Designing a nanobody against a DUF4123 domain-containing protein

The target here is a DUF4123 domain-containing protein from Ideonella sakaiensis, and the binder is a nanobody, a single antibody domain that reads its target mostly through three loops, CDR1, CDR2 and CDR3. Every structure and every binding outcome that follows was calculated by computer; none was measured at the bench. Residues in both chains are numbered sequentially.

Target sequence: MRTQLWRDAAEASVYVVLDGAQNPTLLDVFFEHPDLGHECLMGGVLEPDMQEVAPYVVALPEEHPFTEWLLAQGWAQNWGVFAISPGDLGDVWRHLRRTFRVQSPEGEVLYFRFYDPRVLRAFLPTCDTGQLKEFFGPVRHFLCEDEAGQGALLYSLAEDGTLVTQAVAGKGA
Starting binder sequence: QVQLVESGGGLVQPGRSLRLSCAASGYTSSIFEMAWYRQAPGKQRELVASILWNGITIYADSVKGRFTISRDNGKNTVYLQMNSLKPEDTAVYYCNVNAPRYWGQGTQVTVSS

Folding the sequences together gives this model.
């Protein structure tokens, strides 16, 4: 899994989208690691109780105490999904925020929890090529734990826009 | 103003069933995800089940095969059929729409002899 995340490190960065509602200590962890780039997908100024449950995108360095903590403690816990992109944090954040905030036909903002591995695994196979293009945007690959939690799934788009799903080694590989 | 009203909780013996329902009012439709969470004393709130707009369902491992989530889009209502209840299912159950935004007040489920 680690090899898959940073395979293209010269050309792309690794990001993780973490569900604050699944990990209430997340803001404390950010405070302990001020060098980590992160952004809230809710955006704007939030009330403190909303900050604690919001989803966050984090620029994930390969060799870092946060990365070690995340992979050791968070695997198979439905904490979040990984994104691999040549875009910077701002580019990825803007895209993922648009994916998160879905507008209903009536104009109401709805929140799509794509960053839950259970949701992502259920959603991507139902998409047509147009939906896949919009979902991926500047993201080259998504990666999350498989249903059993022992392995991982790597998602990509083929040149024709179809979904490619690869089973890869999970934690510890 | 969106309001969520849960009902169907209560005290039941192990092995019995309950059906929870949650009616959303003041909502314009196009609900992307409707879900049930639960919180037992001294524990964090956890997802029990959710159902997406396209009918895809998600369950916590602890309830798979015993609980069934469904929705009635015409009534903006989500249901949780809870079969083969166990004492560890004892919790306050919360209806959720459009997480993390809208939550119900909760309904108590107690499984005890």
């Amino acid at each position: 899994m680690r090899t898959q995340l940073w395979r293209d490190a010269a050309e792309a960065s690794v990001y993780v989208v973490l569900d604050g509602a699944q990990n209430p200590t997340l803001l404390d962890v950010f405070f302990e690691h001020p060098d980590l780039g992160h952004e809230c997908l809710m955006g704007g100024v939030l009330e403190p109780d909303m900050q604690e449950v919001a989803p966050y995108v984090v620029a994930l360095p390969e060799e870092h105490p946060f990365t070690e903590w995340l992979l050791a403690q968070g695997w198979a816990q439905n904490w979040g999904v990984f994104a691999i992109s040549p875009g910077d944090l701002g580019d990825v954040w803007r895209h993922l925020r648009r994916t998160f905030r879905v507008q209903s036909p009536e104009g109401e903002v709805l929140y799509f929890r794509f960053y839950d591995p259970r949701v992502l695994r259920a959603f991507l196979p139902t998409c047509d090529t147009g939906q896949l293009k919009e979902f991926f945007g500047p993201v080259r690959h998504f990666l999350c734990e498989d249903e059993a939690g022992q392995g991982a799934l790597l998602y990509s788009l083929a040149e024709d826009g179809t979904l490619v799903t690869q089973a890869v080694a999970g934690k510890g590989a | 103003q969106v309001q969520l009203v849960e009902s169907g909780g209560g005290l039941v013996q192990p092995g019995r069933s309950l059906r929870l329902s949650c009616a959303a009012s003041g909502y314009t439709s196009s609900i992307f995800e409707m879900a049930w969470y639960r919180q037992a004393p001294g524990k964090q709130r956890e997802l029990v089940a959710s159902i997406l707009w396209n009918g895809i369902t998600i369950y916590a491992d602890s309830v798979k095969g015993r609980f069934t989530i469904s929705r009635d889009n015409g009534k903006n209502t989500v249901y949780l059929q809870m079969n083969s209840l166990k004492p560890e299912d004892t919790a306050v159950y919360y209806c959720n729409v459009n997480a993390p935004r809208y939550w119900g007040q909760g309904t108590q489920v107690t499984v005890s002899s």

In the predicted starting complex, CDR1 lay along the target strand Glu108 to Tyr111. Binder Tyr27 and Phe32 packed there, Phe32 also reaching target Phe112, while binder Glu33 formed a salt bridge with target Arg113. CDR2 covered a greasier patch: binder Trp53 sat on target Phe123, Ile56 on Ala122, and Ile58 on Arg118 and Val119. In CDR3, the Asn98 side chain hydrogen-bonded to the target backbone at Val109 and Tyr111, Pro100 packed on Met42 and Tyr111, and Arg101 lay against Tyr111. Two framework residues helped at the edges, Gln44 against target Pro24 and Lys64 in a salt bridge with target Glu147. This design was the first running best.

Trial 1 combined three substitutions: Phe32 to Leu, Trp53 to Tyr and Ile58 to Phe. The old side chains touched Leu110 and Phe112, Phe123, and Arg118 and Val119 of the target, in that order. So, the triple variant versus the running best: the variant was predicted to bind weaker, and the running best stayed. The model gave no reliable placement for the new side chains, so their contacts can't be read. All three changes altered the size or shape of nonpolar contact surface, which may have spoiled the fit, but the trial can't say which one mattered.

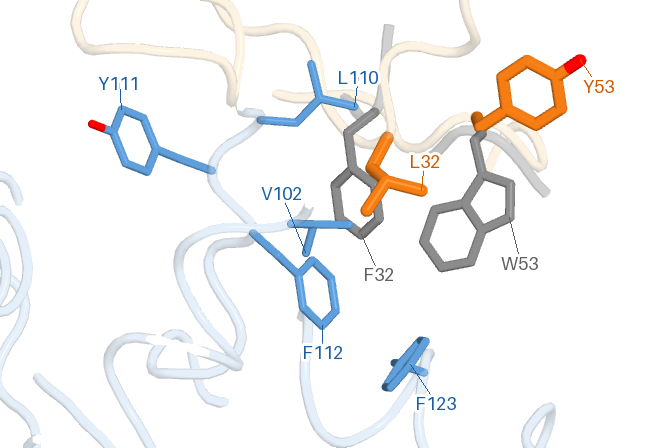
Close-up of binder Phe32 to Leu and Trp53 to Tyr, old side chains in gray and new ones in orange, with target residues Val102, Leu110, Tyr111, Phe112 and Phe123 in blue. Here and below, any dashes link polar atoms that lie close in one sampled model; the description keeps to bonds found in a majority of the models.

Trial 2 was a single substitution in CDR2, Ile58 to Thr. Ile58 packed on target Arg118 and Val119. After Ile58 to Thr, the binder was predicted to hold on to the target more loosely than the running best did, so the change was dropped. The pose was too uncertain to show what Thr58 touched. A likely reason is that threonine is more polar and offers less greasy surface to Val119.

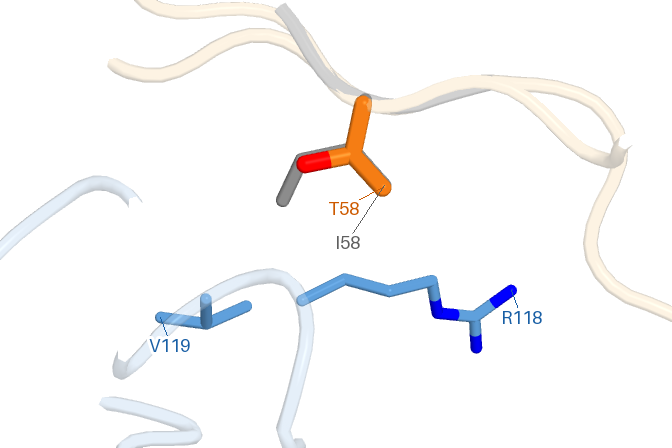
Close-up of binder Ile58 to Thr, the variant laid onto the earlier design's pose, with target residues Arg118 and Val119.

Trial 3 moved to CDR3, with Ala99 to Pro. Ala99 made only light contact with target Tyr111 and Arg113. In this binder, Ala99 to Pro was predicted to reduce binding, and the running best was kept. No trustworthy contacts came out for Pro99. Proline is bulkier and stiffer than alanine, so it may have disturbed the loop at a point close to the target.

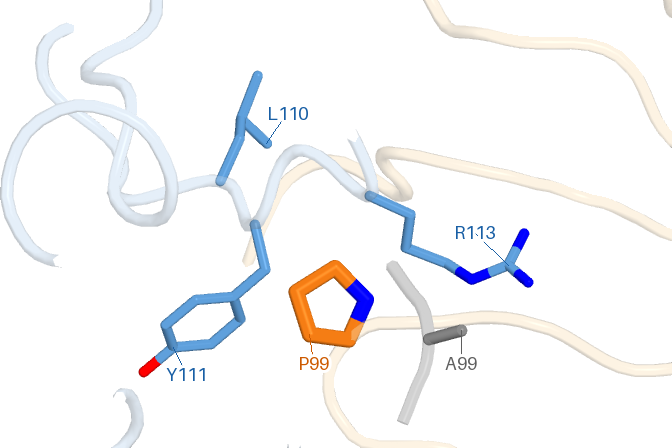
Close-up of binder Ala99 to Pro, with target residues Leu110, Tyr111 and Arg113.

Trial 4 returned to CDR1 with Phe32 to Ile. Phe32 packed on target Leu110 and Phe112. Consider Phe32 to Ile on its own: relative to the running best, the predicted affinity of this binder for the target was raised, and the variant became the new running best. Ile32 kept both contacts and added target Val102. Elsewhere, binder Ser29 gained a hydrogen bond to Glu108, and Pro100 now reached Met50. Isoleucine is smaller than phenylalanine but still fully nonpolar, which probably suited this greasy spot.

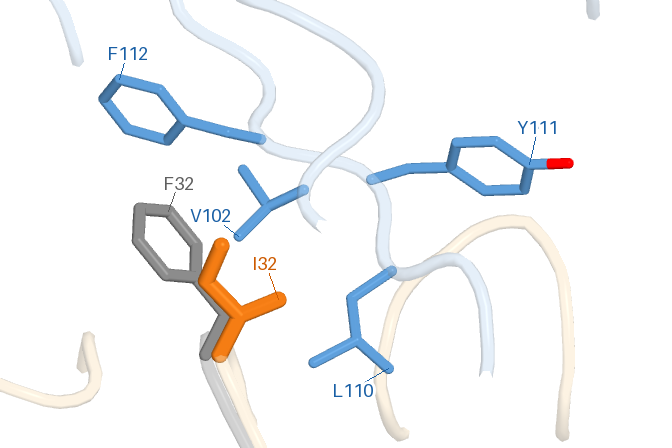
Close-up of binder Phe32 to Ile, with target residues Val102, Leu110, Tyr111 and Phe112.

Trial 5 put Phe back at position 32 and added Glu33 to Trp and Arg101 to Trp. In the running best, Ile32 packed on target Val102, Leu110 and Phe112, Glu33 held its salt bridge with Arg113, and Arg101 lay on Tyr111. Together, these substitutions made predicted binding much weaker, and they were not carried forward. The interface could not be modelled with confidence. Loss of the negative charge facing Arg113 is a plausible contributor, though the three changes can't be separated.

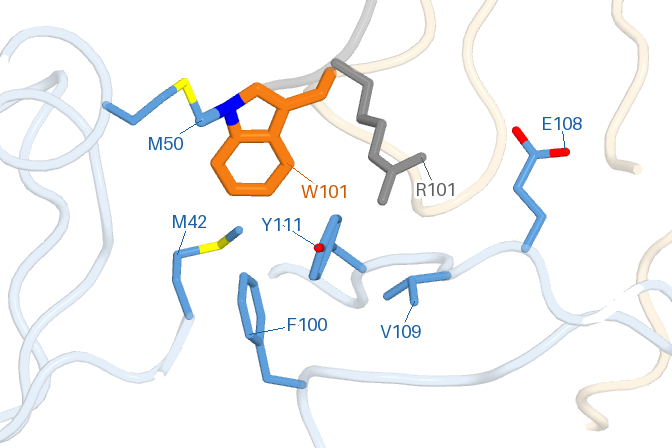
Close-up of binder Arg101 to Trp, with target residues Met42, Met50, Phe100, Glu108, Val109 and Tyr111.

Trial 6 paired Tyr27 to Phe with Ser29 to Gly, both in CDR1. Tyr27 was only lightly in contact with target Glu108 and Leu110, whereas Ser29 packed on Glu108 and hydrogen-bonded to it. Computed Tyr27 to Phe plus Ser29 to Gly versus the running best; predicted outcome flat for binding, so the running best stayed. Phe27 had no lasting contact, and Gly29 just brushed Glu106. The hydroxyls removed here probably contributed little overall, even the one at Ser29.

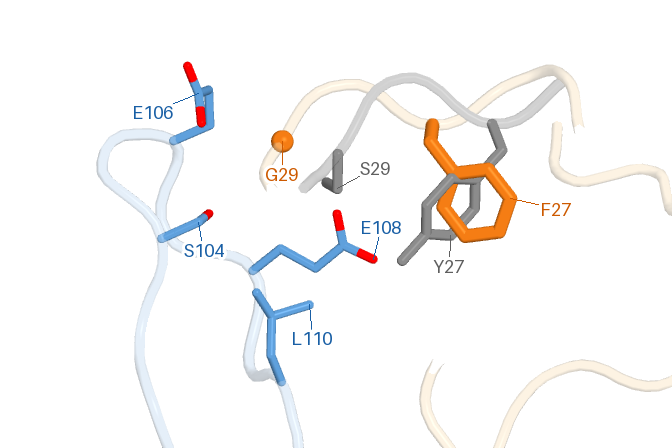
Close-up of binder Tyr27 to Phe and Ser29 to Gly, with target residues Ser104, Glu106, Glu108 and Leu110.

Trial 7 brought in Glu33 to Met, Ser50 to Pro and Arg101 to Phe. Glu33 was the salt-bridge partner of target Arg113, Ser50 lightly touched that same arginine, and Arg101 packed on Tyr111. So, this variant versus the running best: it was predicted to bind far more weakly, and the running best did not change. Its new contacts could not be resolved. Methionine carries no charge to pair with Arg113, which may be part of the story.

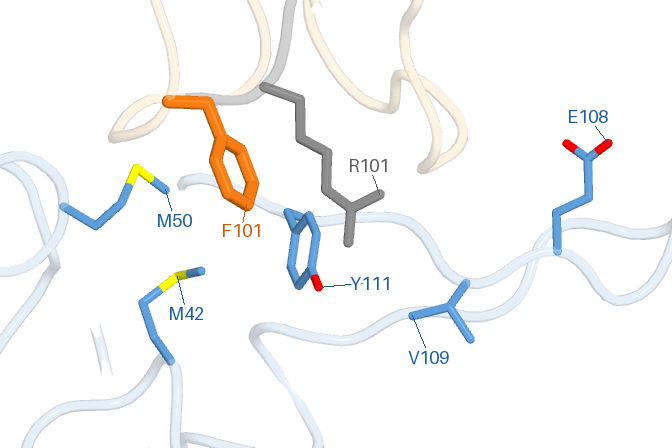
Close-up of binder Arg101 to Phe, with target residues Met42, Met50, Glu108, Val109 and Tyr111.

Trial 8 tested Ser30 to Arg, Glu33 to Arg and Ser50 to Trp. Ser30 grazed target Glu106 and Leu110, Glu33 again paired with Arg113, and Ser50 sat lightly beside that arginine. After the three substitutions, the binder was predicted to hold on to the target much more loosely than the running best did, and they were set aside. No dependable pose emerged. An arginine at position 33 would put like charge near target Arg113, so repulsion is a reasonable suspicion.

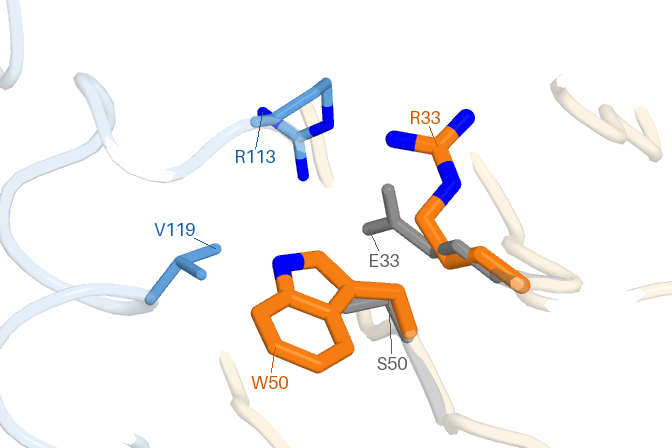
Close-up of binder Glu33 to Arg and Ser50 to Trp, the variant laid onto the earlier design's pose, with target residues Arg113 and Val119.

Trial 9 isolated position 50, with Ser50 to His. The serine had only a slight contact with target Arg113. In this binder, Ser50 to His was predicted to reduce binding sharply, and the running best remained. The contacts of His50 were left unsettled. Histidine is much larger than serine, so crowding is the likeliest reading.

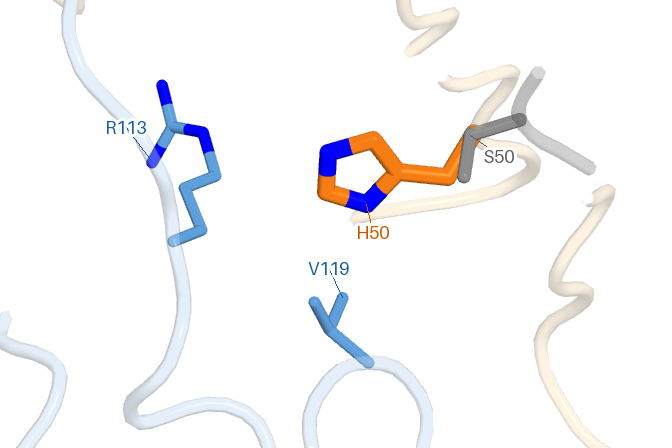
Close-up of binder Ser50 to His, with target residues Arg113 and Val119.

Trial 10 isolated Ile58 to Phe. Ile58 still packed on target Arg118 and Val119. Consider this one change: relative to the running best, the predicted affinity of the binder for the target was strongly lowered, and Ile58 stayed. The model could not place Phe58 reliably. Phenylalanine is nonpolar too, so greasiness alone was evidently not enough; its larger ring may not have fitted.

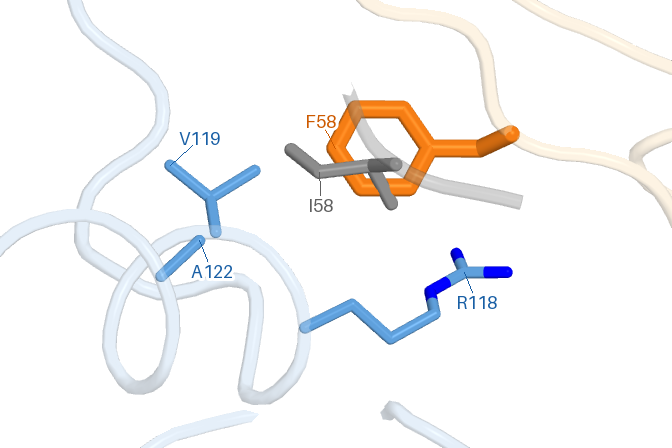
Close-up of binder Ile58 to Phe, with target residues Arg118, Val119 and Ala122.

Trial 11 combined Asn54 to Ile, Ile58 to Val and Pro100 to Gly. Asn54 made slight contact with target Thr126, Ile58 packed on Arg118 and Val119, and Pro100 packed on Met42, Met50, Val53 and Tyr111. The trio made predicted binding much weaker, and the running best stood. Again, the new contacts were unclear. Glycine has no side chain to cover the four residues that Pro100 had touched, which may account for some of the loss.

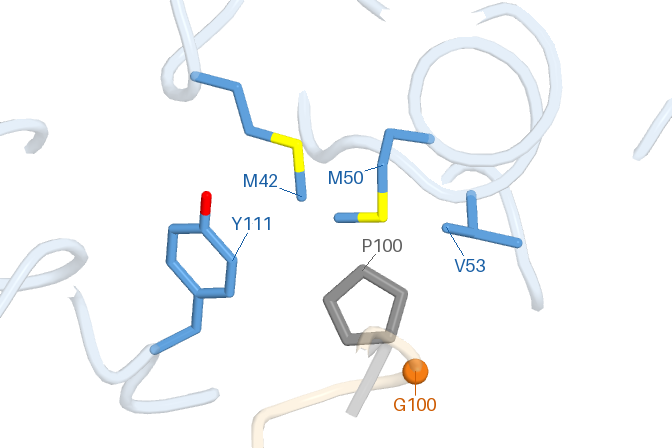
Close-up of binder Pro100 to Gly, with target residues Met42, Met50, Val53 and Tyr111.

Trial 12 joined Ser30 to Glu, Leu52 to Phe and Pro100 to Leu. Ser30 lightly touched target Glu106 and Leu110, Leu52 lightly touched Val119, and Pro100 had the same four partners as before. Computed triple variant versus the running best; predicted outcome strongly positive for binding, and all three changes were carried forward. Phe52 now packed on target Phe112 and Val119, Leu100 on Val53, and Glu30 only grazed Leu110. Binder Ala99 gained packing on Tyr111 and Arg113, while Ile32 lost Phe112. The added aromatic surface at position 52 is a likely help, but the trial doesn't divide the credit.

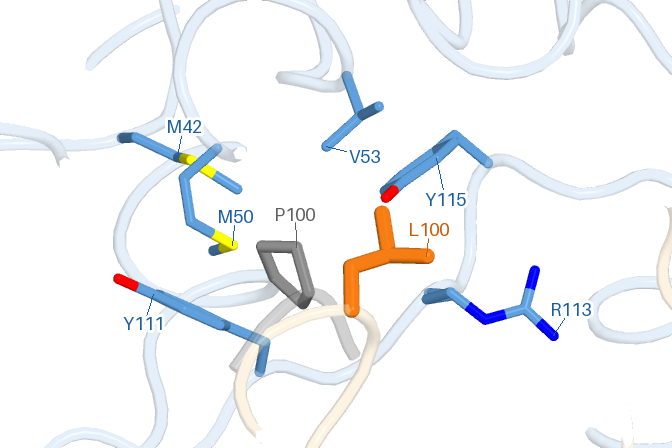
Close-up of binder Pro100 to Leu, with target residues Met42, Met50, Val53, Tyr111, Arg113 and Tyr115.

Trial 13 paired Ser50 to Thr with Asn98 to Tyr. Ser50 lay lightly against target Arg113. The Asn98 side chain hydrogen-bonded to the backbone of Val109 and Tyr111 and packed on Leu110. So, the double variant versus the running best: it was predicted to bind far more weakly, and the running best was retained. Neither new residue could be placed with confidence. Tyrosine is much bulkier than asparagine and lacks its amide, so it may not have replaced those hydrogen bonds.

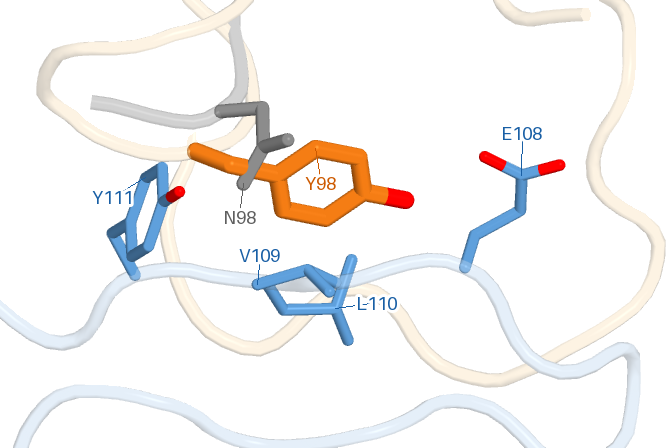
Close-up of binder Asn98 to Tyr, with target residues Glu108, Val109, Leu110 and Tyr111.

Trial 14 made Ser29 to Tyr, Glu33 to Ala and Arg101 to Trp. In the running best, Ser29 hydrogen-bonded to target Ser104, Glu33 kept its salt bridge with Arg113, and Arg101 packed on Met50. After these substitutions, the binder was predicted to hold on to the target much more loosely than the running best did, so none was kept. The modelled contacts were too doubtful to interpret. Alanine can't form a salt bridge with Arg113, which probably hurt, with the other two changes as possible accomplices.

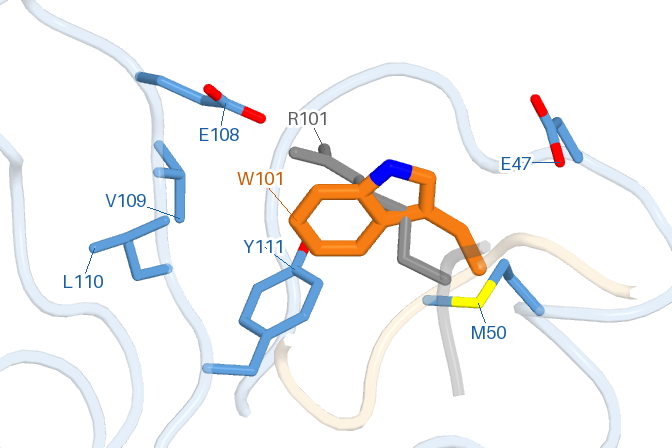
Close-up of binder Arg101 to Trp, the variant laid onto the earlier design's pose, with target residues Glu47, Met50, Glu108, Val109, Leu110 and Tyr111.

Trial 15 reversed Glu30 to Ser and added Thr57 to Ile and Ala99 to Gly. Glu30 grazed target Leu110, Thr57 had no stable contact, and Ala99 packed on Tyr111 and Arg113. In this binder, the combination was predicted to reduce binding greatly, and the running best stayed. This time the contacts were readable. Gly99 only skimmed Tyr111 and Arg113, and the Asn98 side chain lost its hydrogen bonds to the target backbone, though a backbone-to-backbone one to Tyr111 appeared. Ser30 lightly touched Pro105, Glu106 and Leu110, Ile32 regained Phe112, and Ser50 gained a hydrogen bond to Arg113. With gains and losses mixed, the contacts don't fully explain so large a drop.

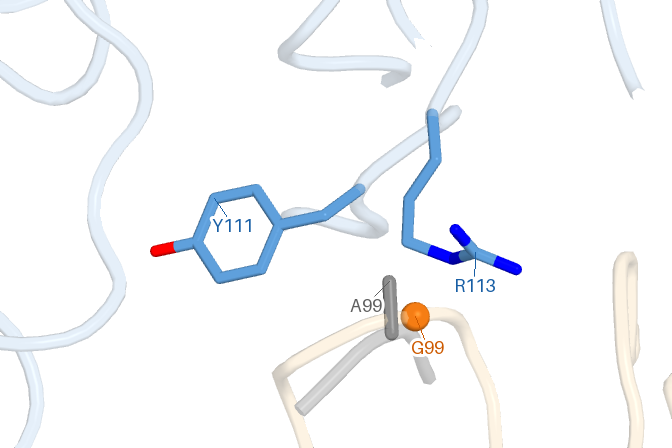
Close-up of binder Ala99 to Gly, with target residues Tyr111 and Arg113.

Trial 16 combined Ser29 to Phe, Phe52 to Leu and Arg101 to Ser. Ser29 hydrogen-bonded to target Ser104, Phe52 packed on Phe112 and Val119, and Arg101 packed on Met50. Consider the three together: relative to the running best, the predicted affinity was lowered, and the running best was unchanged. Phe29 did pack on target Glu108 and Leu110, but Leu52 and Ser101 made only light contacts, and packing by Ile56 on Thr126 and Ala99 on Tyr111 disappeared. The smaller side chains at 52 and 101 probably gave up more surface than Phe29 added.

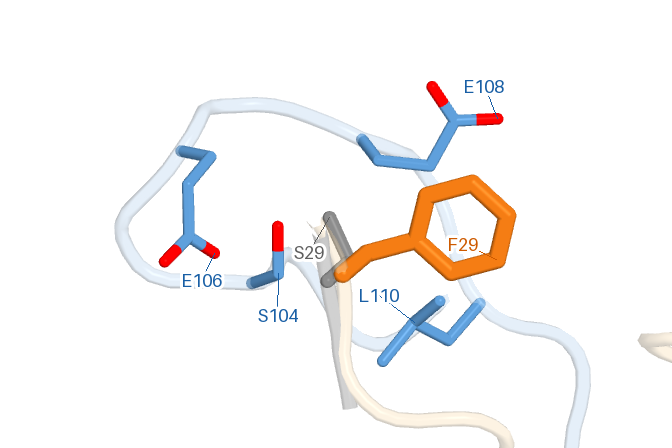
Close-up of binder Ser29 to Phe, with target residues Ser104, Glu106, Glu108 and Leu110.

Trial 17 changed two CDR2 residues, Ile56 to Met and Ile58 to Val. Ile56 packed on target Ala122, Phe123 and Thr126, and Ile58 on Arg118. The pair made predicted binding stronger and became the new running best. Met56 kept Ala122 and Phe123 but lost Thr126, while Val58 packed on both Arg118 and Val119. Binder Leu47 gained packing on Arg118, and Ser50 gained a hydrogen bond to Arg113, although Asn98 lost its side-chain hydrogen bonds to the target backbone. Both new residues remain nonpolar, and the slimmer valine may have settled better, but the two effects were not separated.

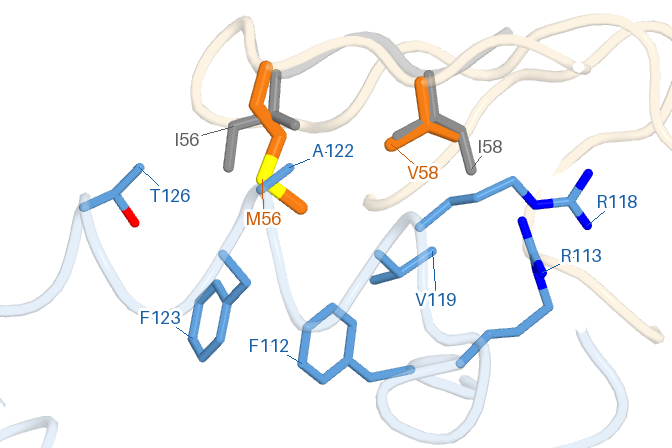
Close-up of binder Ile56 to Met and Ile58 to Val, with target residues Phe112, Arg113, Arg118, Val119, Ala122, Phe123 and Thr126.

That variant was the overall best, predicted to bind far more strongly than the starting design. It carries Ser30 to Glu, Phe32 to Ile, Leu52 to Phe, Ile56 to Met, Ile58 to Val and Pro100 to Leu.

Final binder sequence: QVQLVESGGGLVQPGRSLRLSCAASGYTSEIIEMAWYRQAPGKQRELVASIFWNGMTVYADSVKGRFTISRDNGKNTVYLQMNSLKPEDTAVYYCNVNALRYWGQGTQVTVSS

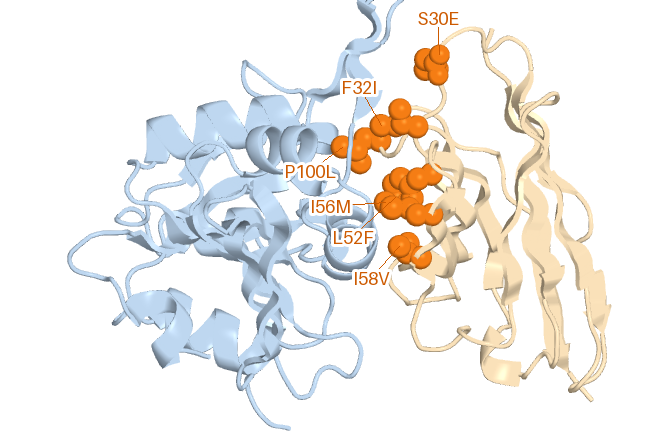
The whole final complex, target in pale blue and binder in pale orange, with the side chains that differ from the start shown as orange spheres.

What, then, does this target want from a binder? The predictions favor a negative charge at position 33, facing target Arg113. Trp, Met, Arg and Ala there all sat in variants predicted to be far weaker, though always with other changes. Position 50, beside the same arginine, favors a small serine: histidine alone was strongly unfavorable, and Pro, Trp and Thr appeared only in losing combinations.

Along the strand and Phe112, position 32 favors isoleucine over phenylalanine, the clearest single gain. Position 52 seems to favor phenylalanine, which arrived in a winning set and left in a losing one. On the patch around Arg118, Val119, Ala122 and Phe123, position 58 wants a compact nonpolar side chain. Thr and Phe each lost alone, while valine lost in one combination and won in another, so its value may depend on its neighbors. Methionine at 56 is promising but was tested only alongside that valine.

In CDR3, alanine at 99 is the safest choice, since proline lost alone and glycine lost in company. Leucine at 100 looks favorable and glycine doubtful, both from combinations. Arginine at 101 is worth keeping, as Trp, Phe and Ser all came in losing sets. Asparagine at 98 also looks sensible, yet the best design improved while losing its side-chain hydrogen bonds to the backbone, so those bonds may not be decisive. At the edge of CDR1, Tyr27 and Ser29 tolerated trimming together, while large aromatics at 29 appeared only in losing variants. Above all, the predictions favor keeping the charge at 33, keeping 50 small, and avoiding bulk or added polarity at 58.